Fitting a nanobody to RodA, swap by swap

A glutamate sits on a strand of rod shape-determining protein RodA from Neisseriaceae, a charged side chain among largely nonpolar neighbors. Together with a nearby alanine-rich helix and adjoining loops, it forms the site this nanobody is modelled against. All structures and binding effects here come from computer prediction, with no laboratory measurement behind them.

The target sequence: MLIEENKTDETLSLTAYRAGAIEAGGKTYTAPIIWRNGKIEAMNVQTPSELTAADLFQTTSESDSLPEVIIIGTGEKQKFLHPKIAAELAAQGIGLECMNTASACRTLVLLQGEGRSVWAWLWV

The starting nanobody: EVQLLESGGGLVQPGGSLRLSCAASGFSISQYLMSWVRQAPGKGPEWVSGITLLLGNAYYADSVKGRFTISRDNSKNTLYLQMNSLRAEDTAVYYCARMDPGSRTPGFHYRGQGTLVTVSS

Predicted starting complex, target first:
């Protein structure tokens, strides 16, 4: 699946996804990444099933701003996270959306284009 | 202007049911995490349930799981909470709520005036 770039190079943008790779900011990522606060970070969590609510907050930068939604792209096929993770985030006012990575990339681009506050954990 | 108006509360016996409604205006409920939060007498706020903006998935606090059902009607811009098997511990003022996306703190920054649910013999 390709996501056509609609922005200038001045903004970090996600431009393509294919099985095993995400292209963003002029770079190609073949390992899982975290997209938040205008930056891409590597992550140590190997599979989506290992993710905990603490992982979603513990790796947060020293930024005081929290997102309104976190998107989890679980790879080529959607995998399910334990429902307690979403409940823990919802109790803090943060939505959690889990989907395959192709859908997550499209959703991330859409929300960013609307000016929404979104973080993403993406498995390639 | 963001407005949230809760209704449907009342007095009910233990084991009974109620359905709460929240009419939203000034924004579309389909674009935000919408939640129910309750505050019992003498206690702080407790998150009860939420429904996500994109996929519409529902989540619940352990204290209400299996008894309460959150839903929304996007065409009426209205959030609902179906409460079954009510217990005395469910007595509280219930608020529908939304996060302020510009906030630096976690929590629910927009809510209505609430609707009182009293579960009593």
């Amino acid at each position: 699946m390709l996501i056509e770039e609609n922005k200038t190079d001045e903004t970090l943008s996600l431009t393509a996804y294919r099985a095993g790779a995400i292209e963003a900011g002029g770079k190609t990522y073949t390992a899982p990444i975290i997209w938040r606060n205008g930056k891409i970070e590597a992550m140590n969590v190997q599979t989506p099933s290992e993710l905990t609510a603490a992982d979603l907050f513990q790796t947060t930068s020293e930024s005081d701003s929290l997102p309104e939604v976190i998107i989890i792209g679980t790879g080529e096929k959607q995998k399910f996270l334990h429902p307690k993770i979403a409940a823990e985030l919802a109790a803090q006012g943060i939505g959690l959306e889990c989907m395959n990575t192709a859908s997550a990339c499209r959703t991330l681009v859409l929300l960013q284009g609307e000016g929404r506050s979104v973080w993403a954990w993406l498995w390639v | 202007e963001v407005q949230l108006l809760e209704s449907g509360g009342g007095l009910v016996q233990p084991g009974g049911s109620l359905r709460l409604s929240c009419a939203a205006s000034g924004f579309s409920i389909s674009q935000y995490l919408m939640s129910w939060v309750r505050q019992a007498p003498g206690k702080g706020p407790e998150w009860v349930s939420g429904i996500t903006l994109l996929l519409g998935n529902a989540y619940y606090a352990d204290s209400v799981k299996g008894r309460f059902t959150i839903s929304r009607d996007n065409s009426k811009n209205t959030l609902y909470l179906q409460m079954n098997s009510l217990r005395a511990e469910d007595t509280a003022v219930y608020y529908c709520a939304r996060m302020d996306p510009g906030s630096r703190t976690p929590g629910f920054h927009y809510r209505g005036q609430g609707t009182l649910v009293t579960v009593s013999s």

Numbering runs sequentially along each chain, without an antibody scheme. Each variant is built on the template, the best design so far, and compared with it.

The first variant swaps P to F at position 106, in the CDR3 loop, where proline rests against target L66 and Q92. This leaves the predicted hold looser than the template's. No reliable pose emerges, but proline's rigid ring may help shape the loop.

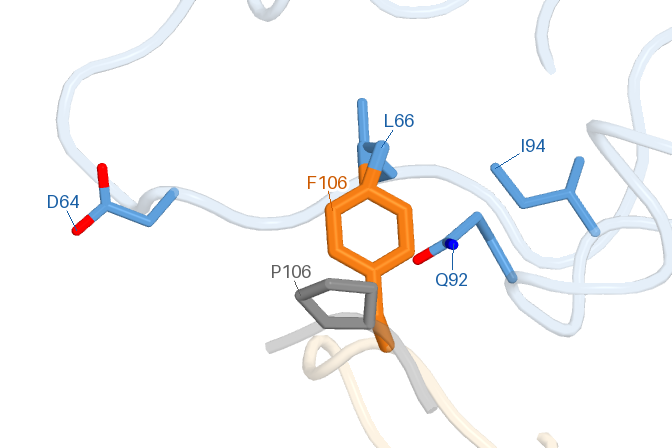
P to F at position 106 near target L66 and Q92, with the old side chain gray, the new one orange and target residues blue. These views use one predicted model apiece and draw its polar contacts as dashes; the description keeps to bonds found in a majority of the models.

In CDR2, L55 lies against the glutamate, target E97, and hydrogen bonds to it through its backbone. Should L to V at position 55 be made, recognition is expected to deteriorate. The placement is uncertain; valine may be too short to pack as leucine does.

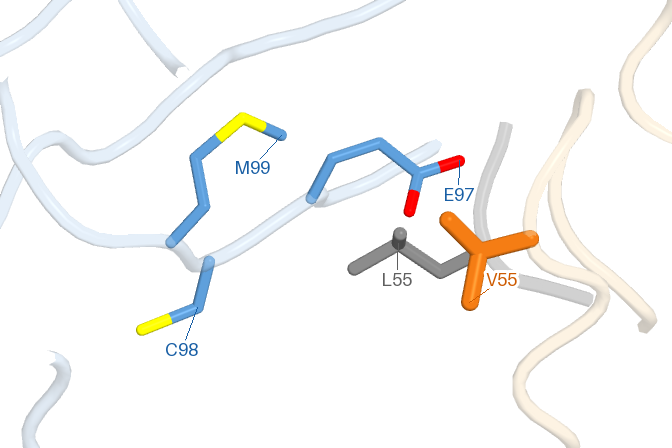
L to V at position 55, laid onto the template's pose, beside target E97, C98 and M99.

Y to F at position 59 removes a hydroxyl from a CDR2 ring lying on target helix residues A86 and A87. The computed effect on binding is unfavorable. There is no trustworthy pose, and the old contacts do not explain why the hydroxyl matters.

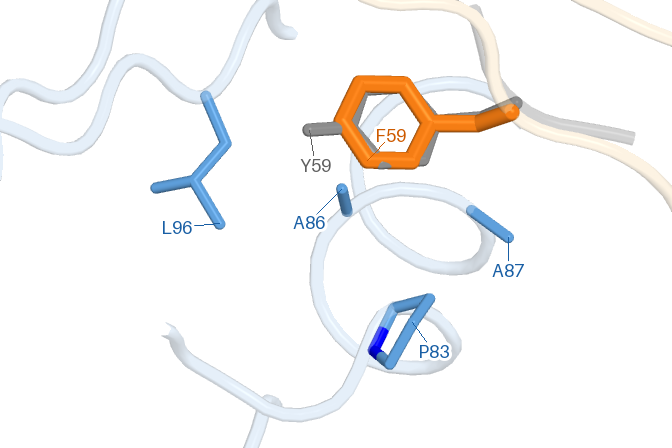
Y to F at position 59, with target P83, A86 and A87.

One variant combines Y to W at position 32, L to D at position 54 and R to E at position 104. Binder Y32 grazes target E68 and R116, and R104 grazes target D64 and S65, while L54 contacts target E97 and L111. This variant is predicted to engage far less strongly than the template, and finds no settled pose. Repulsion between the new aspartate and E97 is plausible, though no swap is isolated.

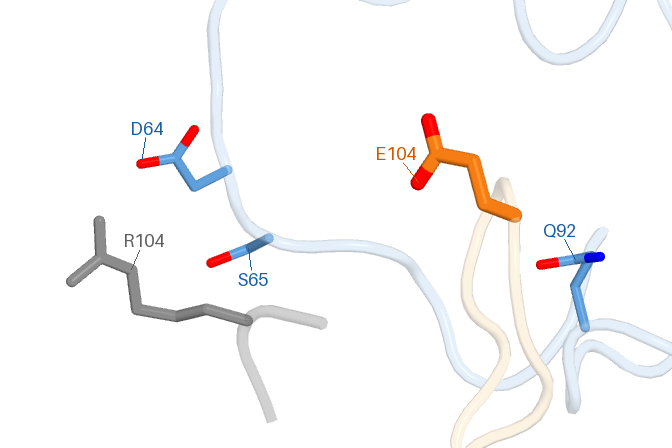
R to E at position 104, laid onto the template's pose, near target D64, S65 and Q92.

L to F at position 33 enlarges a CDR1 residue nestled against target A90, G93, I94 and G95. The modelled consequence for complex formation is a loss. Its contacts are unresolved, but a ring may not fit so close to the target backbone.

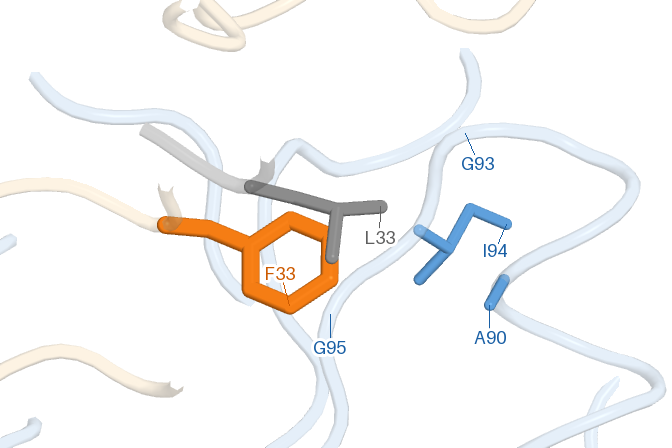
L to F at position 33, with target A90, G93, I94 and G95.

Binder L53 touches target V69 and makes a backbone hydrogen bond to E97. Swapping L to D at position 53 loosens the predicted hold. No clear pose results, and placing one acid near another is a likely cause.

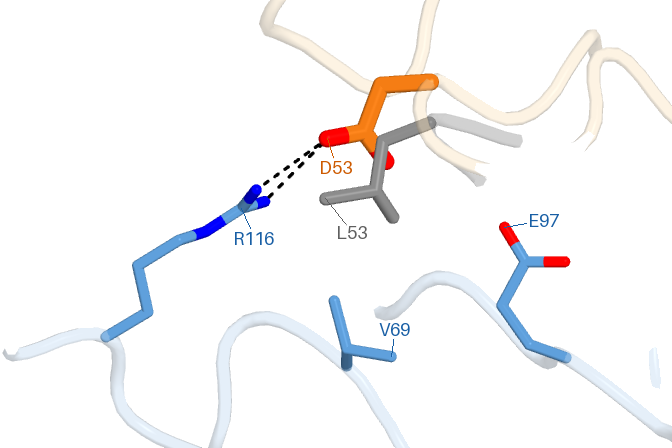
L to D at position 53, with target V69, E97 and R116.

Next come L to E at position 53, M to Y at position 99 and T to F at position 105. Besides L53's contacts, these involve CDR3, where M99 leans on target G93 and T105 skims target L66. With all three, recognition is expected to deteriorate sharply. The geometry is undetermined, so added charge and added bulk both remain suspects.

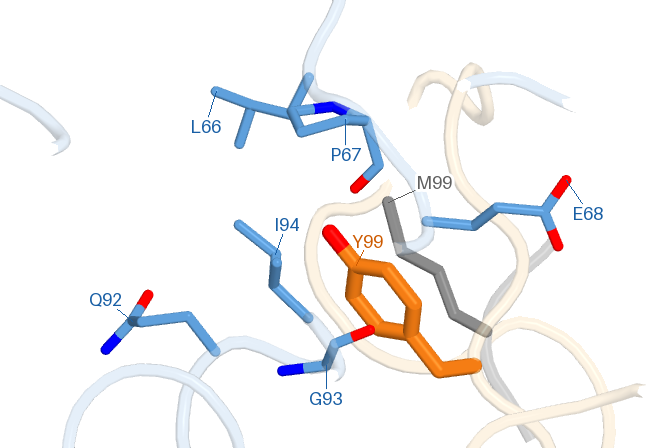
M to Y at position 99, laid onto the template's pose, near target L66, P67, E68 and G93.

Another combination is Y to F at position 32, L to P at position 55 and M to F at position 99, replacing residues beside target E68, E97 and G93 respectively. The computed effect is strongly unfavorable, with no dependable pose. Proline lacks the backbone NH that could bond to E97, although the other swaps may contribute.

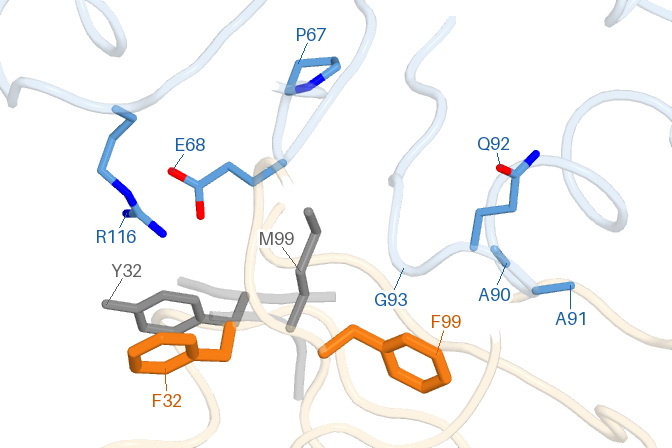
M to F at position 99 and Y to F at position 32, with target E68, G93 and R116.

L to I at position 54 reshapes the side chain lying against target E97 and L111. This variant is predicted to engage more strongly and becomes the template. I54 keeps the backbone bond and packing with E97, and meets target T107 in place of L111. Branching nearer the backbone may suit this spot while keeping it nonpolar.

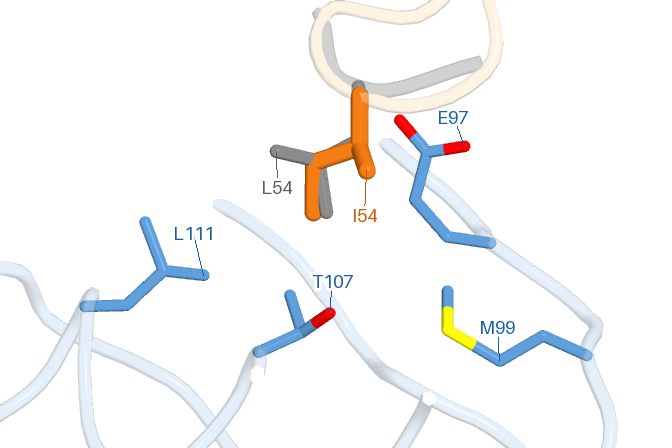
L to I at position 54, with target E97, T107 and L111.

T to S at position 105 trims a methyl from the residue skimming target L66. It makes about no difference to modelled complex formation, and the template stays. Serine has no lasting target contact, suggesting the methyl contributes little.

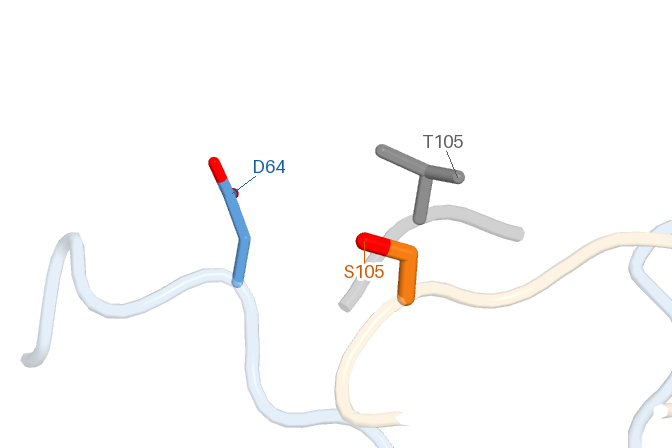
T to S at position 105, with target D64.

In CDR2, T52 both touches and hydrogen bonds to target E97. Swapping T to V at position 52 leaves the predicted hold far looser. The variant cannot be placed reliably, but valine is nearly threonine's shape, which points to the missing hydroxyl.

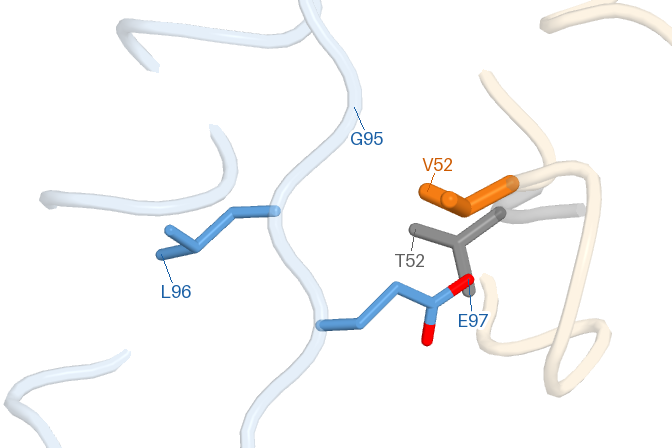
T to V at position 52, with target G95, L96 and E97.

Q to Y at position 31, T to N at position 52 and P to R at position 101 arrive together. In the template, Q31's backbone bonds to target R116, T52 bonds to target E97 and P101 rests on target E68. Should these swaps be made, recognition is expected to fall steeply. No convincing pose appears. Asparagine may not reproduce threonine's bonding geometry, but any of the three could be responsible.

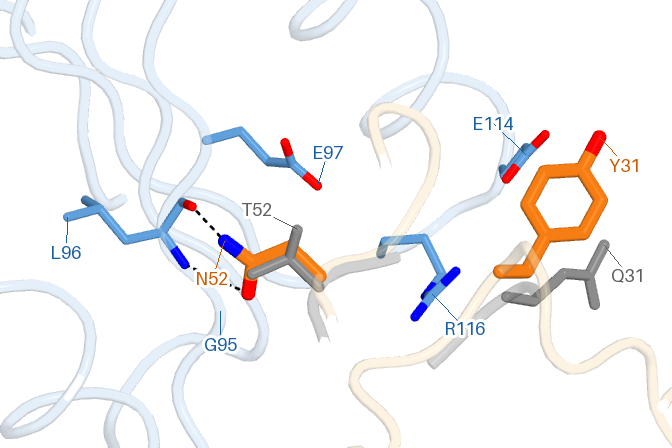
T to N at position 52 and Q to Y at position 31, with target E97 and R116.

T to D at position 105 puts a charge where threonine brushes target L66. The computed effect is unfavorable. Aspartate finds no steady partner, the pose shifts, binder P106 leaves target L66 and Q92, and binder G107 loses its backbone bond to Q92. The cost seems to come through the neighbors.

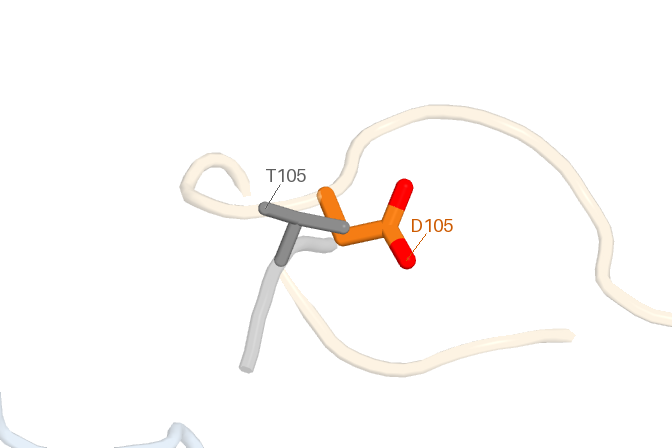
T to D at position 105, with no target residue near enough to draw.

R to G at position 104 removes a long CDR3 side chain that now only grazes target S65 and L66. This variant is predicted to engage more strongly and becomes the template, keeping I54. Glycine makes no steady contact. Binder D62 regains the salt bridge to target K84 seen at the start, while binder P106 parts from Q92 and binder F108 from A91 and G93. Added flexibility may help, though these mixed changes do not clearly explain the gain.

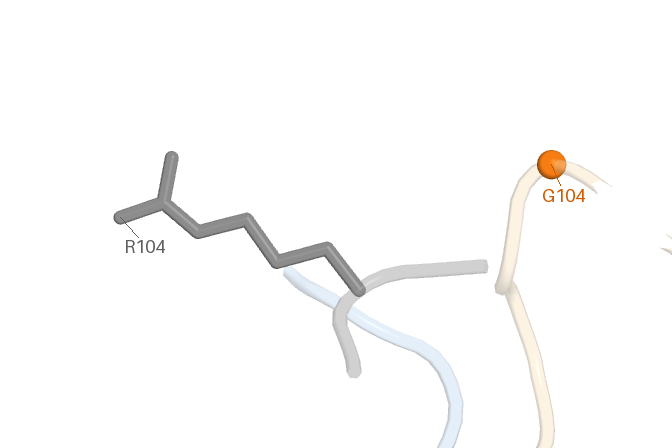
R to G at position 104, with the old binder laid onto the new pose and no target residue near enough to draw.

I to N at position 54 makes the side chain against target E97 and T107 polar. The modelled consequence is a large loss. With the pose unresolved, the likeliest reading is that this position needs nonpolar packing as well as its backbone bond.

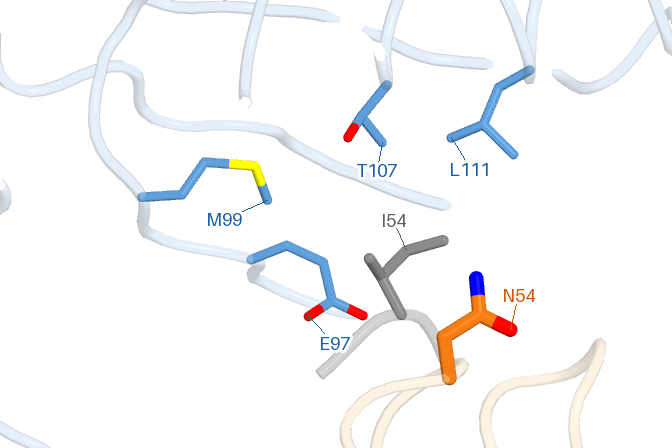
I to N at position 54, laid onto the template's pose, near target E97, T107 and L111.

Binder L55 now rests on the target's M99 while still bonding to E97. Swapping L to K at position 55 leaves the predicted hold far looser, with no credible pose. Lysine might seem a natural partner for glutamate, but leucine's greasy surface apparently matters more.

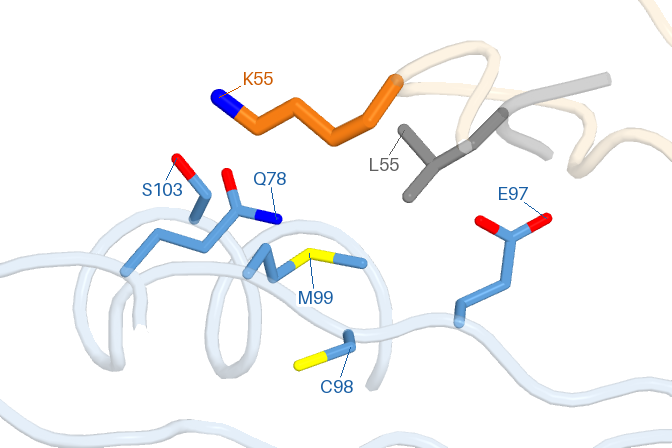
L to K at position 55, with target E97, C98 and M99.

The binder's own M99 still leans on target G93. Should M to L at position 99 be made, recognition is expected to deteriorate greatly. The new contacts are unknown; a branched side chain may lack methionine's reach and flexibility.

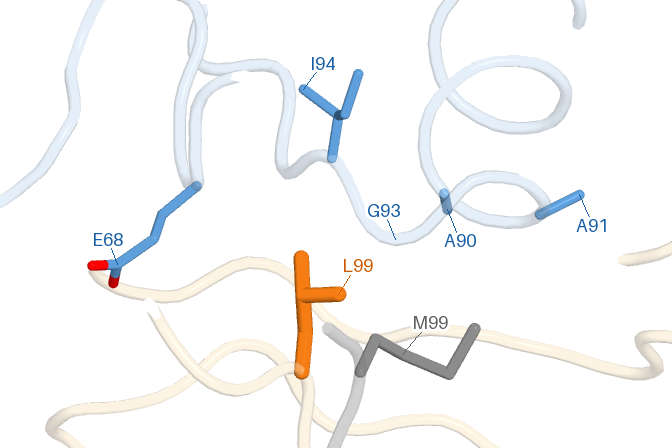
M to L at position 99, laid onto the template's pose, near target E68, G93 and I94.

I to F at position 29, L to A at position 53 and M to R at position 99 form another variant. In CDR1, I29 has no steady target contact, while L53 meets target V69 and E97 and M99 meets target G93. The computed effect is favorable, and all three enter the template. R99 keeps the G93 contact and hydrogen bonds to the backbone of target L66 and P67. F29 stays out of the interface, and A53 only brushes E97. Elsewhere, binder G104 gains a backbone bond to L66, and binder L55 and P106 regain E97 and Q92, while binder L33, I54 and Y59 lose target I94, T107 and P83 respectively. Arginine's reach to backbone carbonyls is an attractive explanation, but no variant tests it alone.

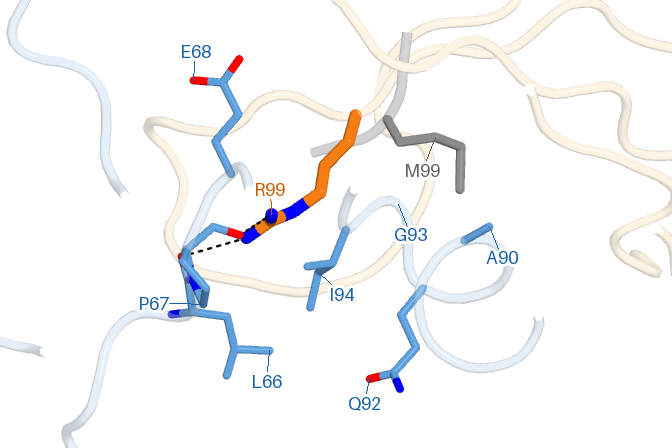
M to R at position 99, with target L66, P67 and G93.

That template is the best design overall, carrying F29, A53, I54, R99 and G104, and is predicted to bind far better than the start, with a confidently modelled interface.

Its sequence: EVQLLESGGGLVQPGGSLRLSCAASGFSFSQYLMSWVRQAPGKGPEWVSGITAILGNAYYADSVKGRFTISRDNSKNTLYLQMNSLRAEDTAVYYCARRDPGSGTPGFHYRGQGTLVTVSS

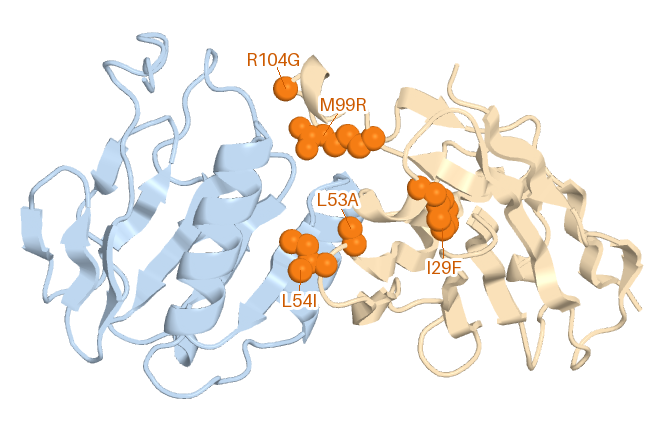
The final complex, with the target pale blue, the binder pale orange and side chains that differ from the start as orange spheres.

The predictions favor a binder that holds target E97 with CDR2, using a threonine hydroxyl at position 52 and backbone hydrogen bonds from nonpolar I54 and L55. Position 53 can be small, at least alongside the other final swaps. Binder L33, W47 and Y59 cover the target's helix alanines, and D62 pairs with target K84. In CDR3, they favor a long, flexible side chain at 99, glycine at 104 and proline at 106, with G107 bonding to the backbone of target Q92. They disfavor acids near E97, polar or charged side chains at 54 and 55, valine at 52 or 55, leucine at 99, aspartate at 105, and phenylalanine at 33, 59 or 106.